# Side-chain replacements in a minibinder for cartilage oligomeric matrix protein

The target is the TSP C-terminal domain of human cartilage oligomeric matrix protein.

Target sequence: RAFQTVVLDPEGDAQIDPNWVVLNQGREIVQTMNSDPGLAVGYTAFNGVDFEGTFHVNTVTDDDYAGFIFGYQDSSSFYVVMWKQMEQTYWQANPFRAVAEPGIQLKAVKSSTGPGEQLRNALWHTGDTESQVRLLWKDPRNVGWKDKKSYRWFLQHRPQVGYIRVRFYEGPELVADSNVVLDTTMRGGRLGVFCFSQENIIWANLRYRCNDTIP

Starting binder sequence: QRVKRIYFLDADDLDVDFAEATYTITSEAFTSRDRNGNPVLVFEVEFTAEVGGEERTGTALLVLQ

Co-folded model of the target and the binder:
Amino acid sequence: RAFQTVVLDPEGDAQIDPNWVVLNQGREIVQTMNSDPGLAVGYTAFNGVDFEGTFHVNTVTDDDYAGFIFGYQDSSSFYVVMWKQMEQTYWQANPFRAVAEPGIQLKAVKSSTGPGEQLRNALWHTGDTESQVRLLWKDPRNVGWKDKKSYRWFLQHRPQVGYIRVRFYEGPELVADSNVVLDTTMRGGRLGVFCFSQENIIWANLRYRCNDTIP
Amino acid sequence: QRVKRIYFLDADDLDVDFAEATYTITSEAFTSRDRNGNPVLVFEVEFTAEVGGEERTGTALLVLQ
Repeated sequence: RAFQTVVLDPEGDAQIDPNWVVLNQGREIVQTMNSDPGLAVGYTAFNGVDFEGTFHVNTVTDDDYAGFIFGYQDSSSFYVVMWKQMEQTYWQANPFRAVAEPGIQLKAVKSSTGPGEQLRNALWHTGDTESQVRLLWKDPRNVGWKDKKSYRWFLQHRPQVGYIRVRFYEGPELVADSNVVLDTTMRGGRLGVFCFSQENIIWANLRYRCNDTIP
Repeated sequence: QRVKRIYFLDADDLDVDFAEATYTITSEAFTSRDRNGNPVLVFEVEFTAEVGGEERTGTALLVLQ
């Protein structure tokens, strides 16, 4: 396989594990389950990087999270860009009540406990969670992704000065732009994709480019 | 303040001599820290330069210390 799988709630006490399928000669990654949060992580670590890809949710069922990660250092330390379709309280109230808001969110994950129920609920929740997640940027329009609609993201990360910018396109139309987000928590790392409670997510045409004009 | 670094935001394959480029600042200043924890100012800029006799434009980060 071209990636490492990571289960972010490995005790399995909430939902089933993600199931990852590679199709189209490696050009597509499909996550097939309404699952616990999980990652598919590439093996190459980057300093400065440009990362782009497309995703769509190829079903009308469910309204949950899809996204991508960057700056991955380990299962407790990474950035995630994630997108919820509709507002929803997570069904498991333990260890705390987590509420997801629609729209694109950029989070820094720096978890004191690692994979498990604390991080699971912190990933669901739109907001800061002490010792788990900081919400760095939230698209203020609160607009969810549409079923079967393809979106292309473009991420720029320059960890030497903590620069992050993410943009999303629907065809040629720019539909979201974080503008400048500054955070120095992760000084680079690996890239990947993210799922939580959403089946039939298809990521395609992942491209990355090392920006080595930086020492 | 001195220019510390320039980071491309466009394609990293451009052979641009930033000493010969013209810059336009397109953002407010952002404060950040470098790898050693020292404070720096960061701006987004548009640049224009000649590469191989052709005018090129792009975007970059201008980092001052």

Every structure and binding effect described here is computed, not measured.

## Arg35Ala

With Arg35Ala, predicted affinity increases slightly. The starting design has no reliably modelled placement, whereas this variant settles with its loop residue Ala35 just grazing target Gln160 and Arg187. Removing a long, positive side chain near a target arginine may relieve crowding or repulsion. This becomes the best design so far.

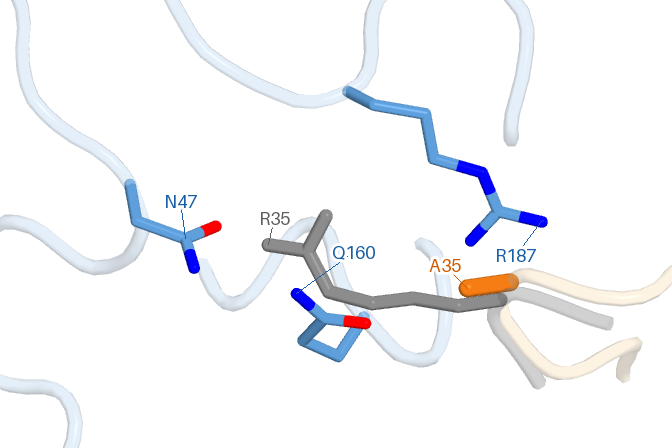
Arg35Ala with target Asn47, Gln160 and Arg187, showing the old side chain in gray, the new one in orange and target residues in blue. Only one of the repeated predictions is pictured each time, with dashes for its possible hydrogen bonds; the text goes by what most predictions agree on, which may be fewer bonds.

## Arg33Trp

Arg33Trp brings a predicted loss. On the binder's third strand, Arg33 only brushes target Gln160, Val161, Thr184 and Arg187, yet with tryptophan the binder's placement becomes uncertain. A broad, rigid ring may be hard to fit here, and Arg33 stays.

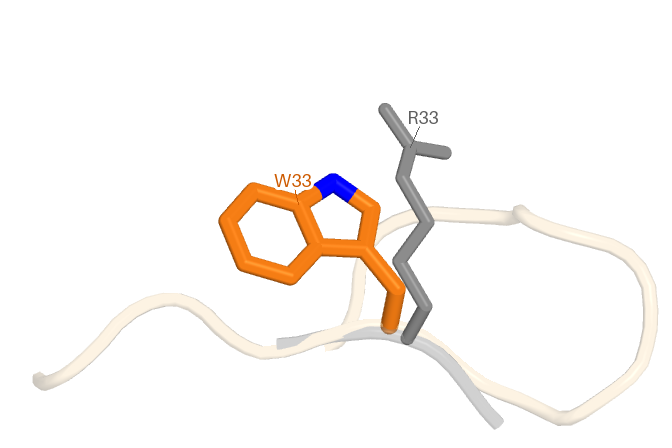
Arg33Trp, with no target residue near enough to draw.

## Tyr7Glu, Phe8Pro and Val42Ile

Together, Tyr7Glu, Phe8Pro and Val42Ile give a predicted gain. On the binder's first strand, Tyr7 lies against target Arg158, Gln160 and Val161, while Glu7 rests on target Thr213 instead. Pro8 keeps the backbone hydrogen bond to target Arg158 but lacks Phe8's contact with Thr213. On the fourth strand, Ile42 meets target Val161 as valine does.

Nearby, binder Asp10 gains a salt bridge to target Arg209, though it also nears the like-charged target Asp50, to which binder Ala11 forms a backbone hydrogen bond. This loop may be better seated, but no single replacement can take the credit. All three carry forward.

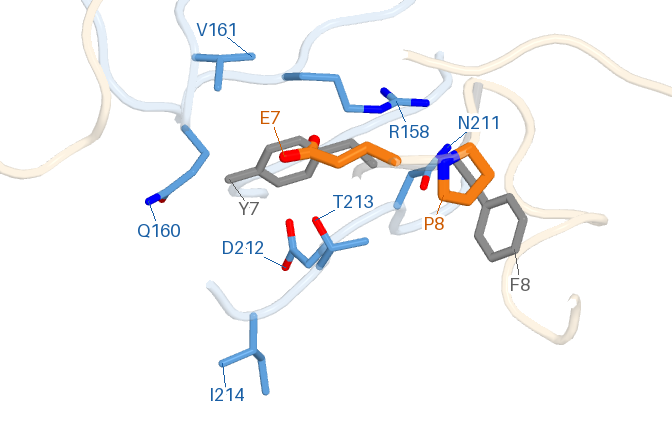
Tyr7Glu and Phe8Pro with target Arg158, Gln160, Val161 and Asn211 through Ile214.

## Asp34Ser

Asp34Ser leaves predicted affinity about the same. Either side chain at this third-strand position only skims target Gln160 and Arg187, suggesting that the charge matters little. Elsewhere, binder Glu7 picks up contact with target Arg158, binder Pro8 loses its bond to that arginine, and binder Ala11 and Leu14 leave target Asn211. The replacement is not kept.

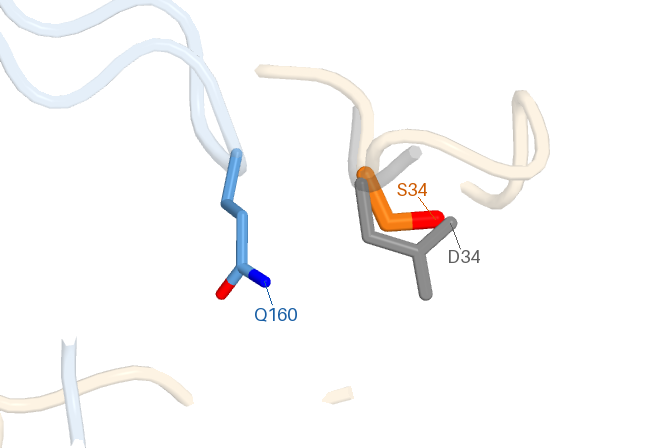
Asp34Ser beside target Gln160.

## Phe30Glu

Predicted affinity decreases sharply with Phe30Glu. The binder's third-strand Phe30 lies against target Val180 and Leu182, and with glutamate no dependable complex emerges. A likely reason is that a carboxylate is costly to strip of water and gains little from these nonpolar side chains. Phe30 remains.

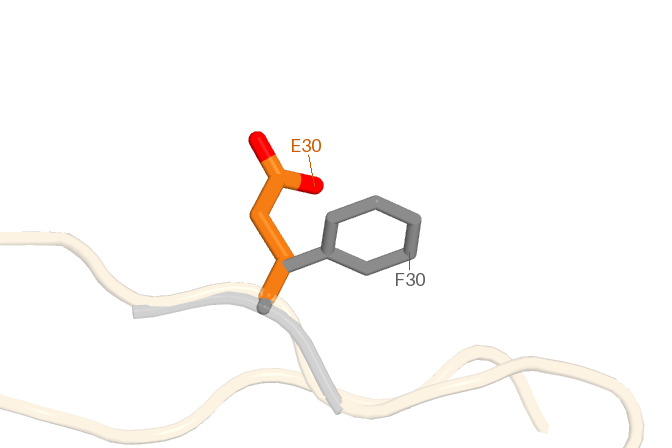
Phe30Glu, with the old binder overlaid on the new pose and no target residue near enough to draw.

## Phe30Leu

Phe30Leu produces a predicted loss, though a smaller one than glutamate. Leucine holds on to target Val180 but no longer reaches Leu182. Among other shifts, binder Glu44 stops pressing against target Tyr163, and binder Glu7 nears the like-charged target Asp212. Both variants at position 30 suggest a need for a hydrophobic side chain broad enough to span the patch, so phenylalanine is retained.

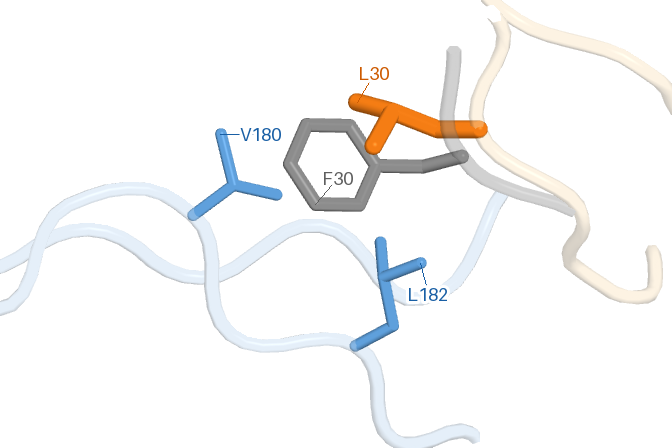
Phe30Leu with target Val180 and Leu182.

## Ile42Tyr

With Ile42Tyr, predicted affinity decreases. Tyrosine still contacts target Val161, but the binder shifts. Its Pro8 and Leu9 lose backbone hydrogen bonds to target Arg158 and Gln156, while its Pro8 and Ala11 form new ones to target Thr213 and Asn211. The larger ring probably cannot fit without displacing the binder. Ile42 stays.

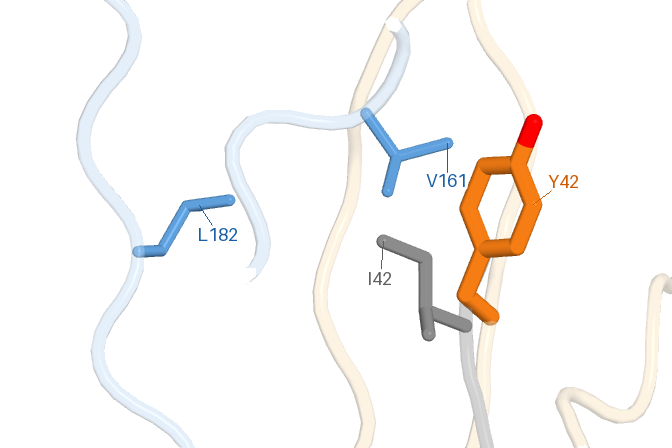
Ile42Tyr with target Val161 and Leu182.

## Leu61Gln

Leu61Gln causes a large predicted loss. On the binder's fifth strand, Leu61 nestles against target Arg158 and Tyr163, whereas the glutamine variant cannot be placed reliably. A polar amide is presumably a poor partner for the tyrosine ring and the arginine's hydrocarbon stem. The replacement is dropped.

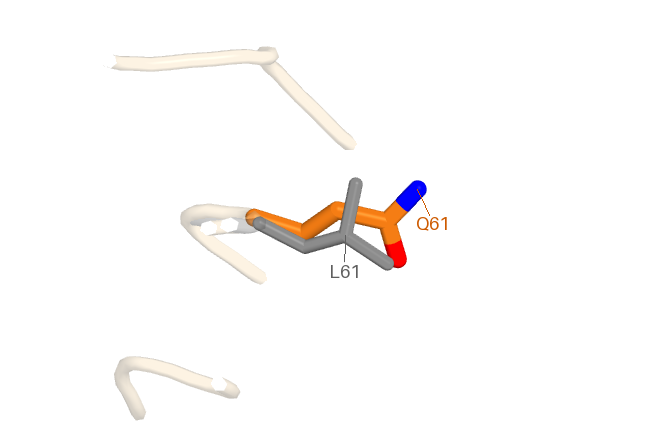
Leu61Gln, with the old binder overlaid on the new pose and no target residue within drawing range.

## Leu61Phe

Predicted affinity also decreases steeply with Leu61Phe. Leucine's fit against target Arg158 and Tyr163 again gives way to an uncertain placement. Because phenylalanine is nonpolar too, size and shape appear to matter here as well as hydrophobicity. Leu61 is kept.

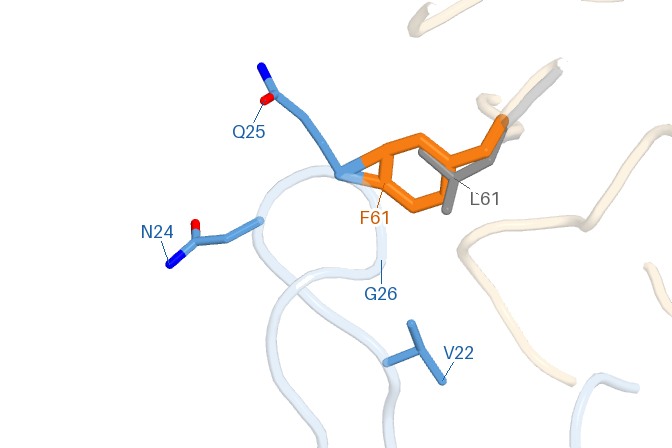
Leu61Phe, with the old binder overlaid on the new pose and target Val22, Asn24, Gln25 and Gly26 drawn.

## Glu7Trp

Glu7Trp yields a predicted gain. Where binder Glu7 rests only on target Thr213, Trp7 spreads across target Arg158, Gln160, Val161, Asp212, Thr213 and Ile214. It also hydrogen-bonds to target Asn211 and the backbone of Thr213, although binder Leu9 loses contact with target Arg158.

The original tyrosine reaches the target stretch around Gln160, and glutamate reaches the C-terminal stretch. Tryptophan's large indole ring bridges both, which plausibly explains the gain. This variant becomes the best design so far.

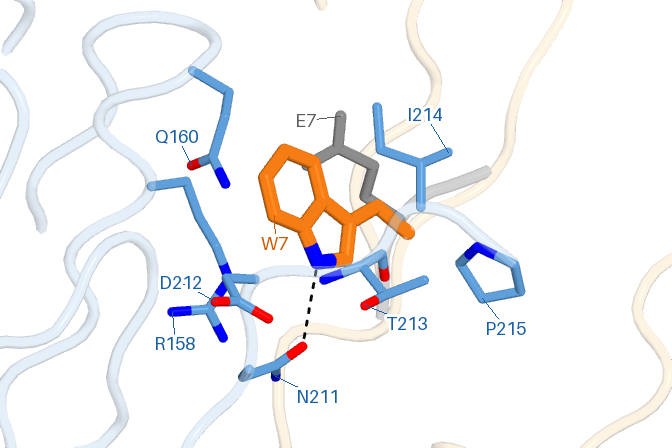
Glu7Trp with target Arg158, Gln160 and Asn211 through Pro215.

## Ala11Pro

Predicted affinity is essentially unchanged by Ala11Pro. In this binder loop, proline keeps alanine's contact with target Arg209 but gives up the contact with Asn211 and the backbone hydrogen bond to Asp50. In possible compensation, binder Asp10 no longer sits near the negative charge of target Asp50. Binder Leu9 also switches its backbone bond from target Gln156 to Asn211. Ala11 stays.

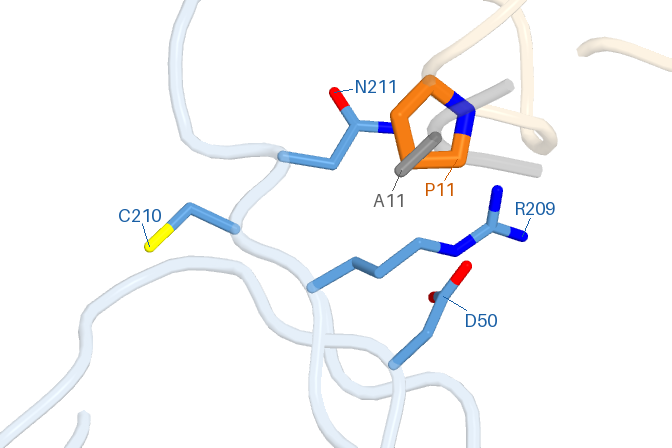
Ala11Pro with target Asp50, Arg209, Cys210 and Asn211.

## Pro8Phe, Leu9Tyr and Leu61Met

Combining Pro8Phe, Leu9Tyr and Leu61Met leads to a large predicted loss. In the best design so far, binder Pro8 touches target Pro215 and makes a backbone hydrogen bond to Asn211. Binder Leu9 engages target Gln156 and, along with binder Leu61, leans on target Tyr163. The variant has no trustworthy placement. Disturbed packing around that tyrosine is one possibility, but the three effects cannot be separated. None is kept.

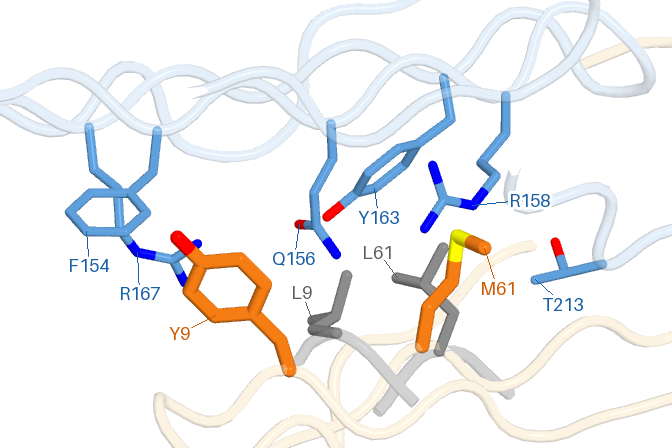
Leu9Tyr and Leu61Met, with the old binder overlaid on the new pose and target residues including Gln156, Arg158 and Tyr163.

## Asp10Ser, Asp34Tyr and Glu44Met

With Asp10Ser, Asp34Tyr and Glu44Met, predicted affinity decreases greatly. Binder Ser10 avoids the repulsion from target Asp50 but forfeits the salt bridge to target Arg209. On the binder's fourth strand, Glu44 pairs with target Arg165, hydrogen-bonds to Tyr163 and touches both Tyr163 and Val180, whereas Met44 keeps only the Val180 contact.

Binder Tyr34 adds contact with target Val161 and a backbone hydrogen bond to Arg187, where Asp34 merely grazes target Gln160. Losing the salt bridges may outweigh these additions, though no replacement is tested alone. All three are discarded.

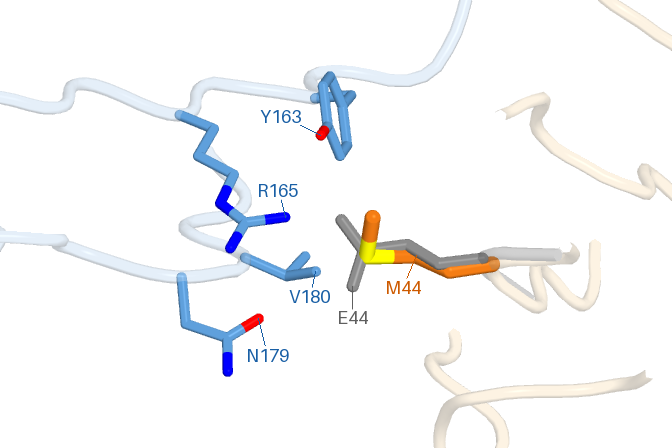
Glu44Met with target Tyr163, Arg165, Asn179 and Val180.

## Arg33Leu

Arg33Leu makes no appreciable difference to predicted affinity. Like arginine, leucine sits at the fringe of target Gln160, Val161, Gly162 and Thr184, and it also brushes target Arg187. The positive charge therefore seems dispensable, even though tryptophan fares poorly here in an earlier design. Arg33 is retained.

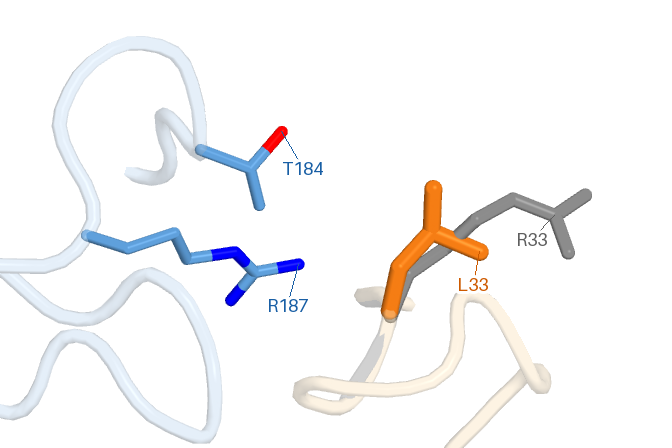
Arg33Leu with target Thr184 and Arg187.

## The final design

The overall best is the Glu7Trp variant. Relative to the start it carries Tyr7Trp, Phe8Pro, Arg35Ala and Val42Ile, which together give a large predicted gain. Confidence in its modelled interface is moderate.

Final binder sequence: QRVKRIWPLDADDLDVDFAEATYTITSEAFTSRDANGNPVLIFEVEFTAEVGGEERTGTALLVLQ

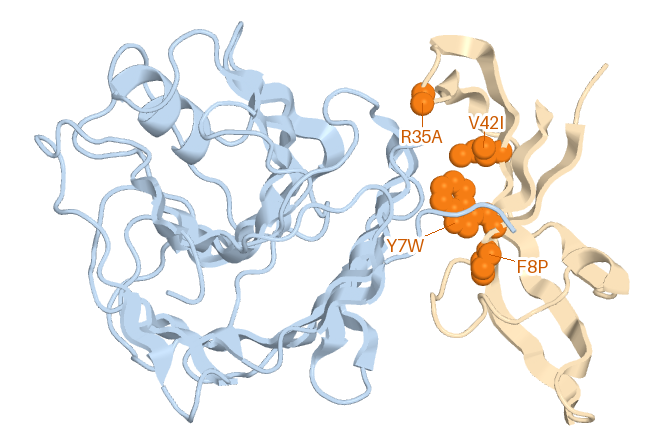
The whole final complex, with the target in pale blue, the binder in pale orange and side chains that differ from the start as orange spheres.

## What this target wants from a binder

The predictions favor closely fitted hydrophobic side chains on the binder's strands. Tryptophan at position 7 links the target's Gln160 region to its C-terminal stretch, phenylalanine at 30 covers target Val180 and Leu182, and leucine at 61 and isoleucine at 42 meet target Tyr163 in the final model. A small residue at binder position 35 is slightly preferred.

The favored design also has acidic residues at binder positions 10 and 44 facing target Arg209 and Arg165, and backbone hydrogen bonds from binder Pro8 and Leu9, though these positions are changed only in combinations. Binder positions 11, 33 and 34 tolerate proline, leucine and serine, respectively.

The predictions argue against a negative or smaller side chain at binder position 30, a polar or aromatic one at 61, and bulky rings at 33 and 42.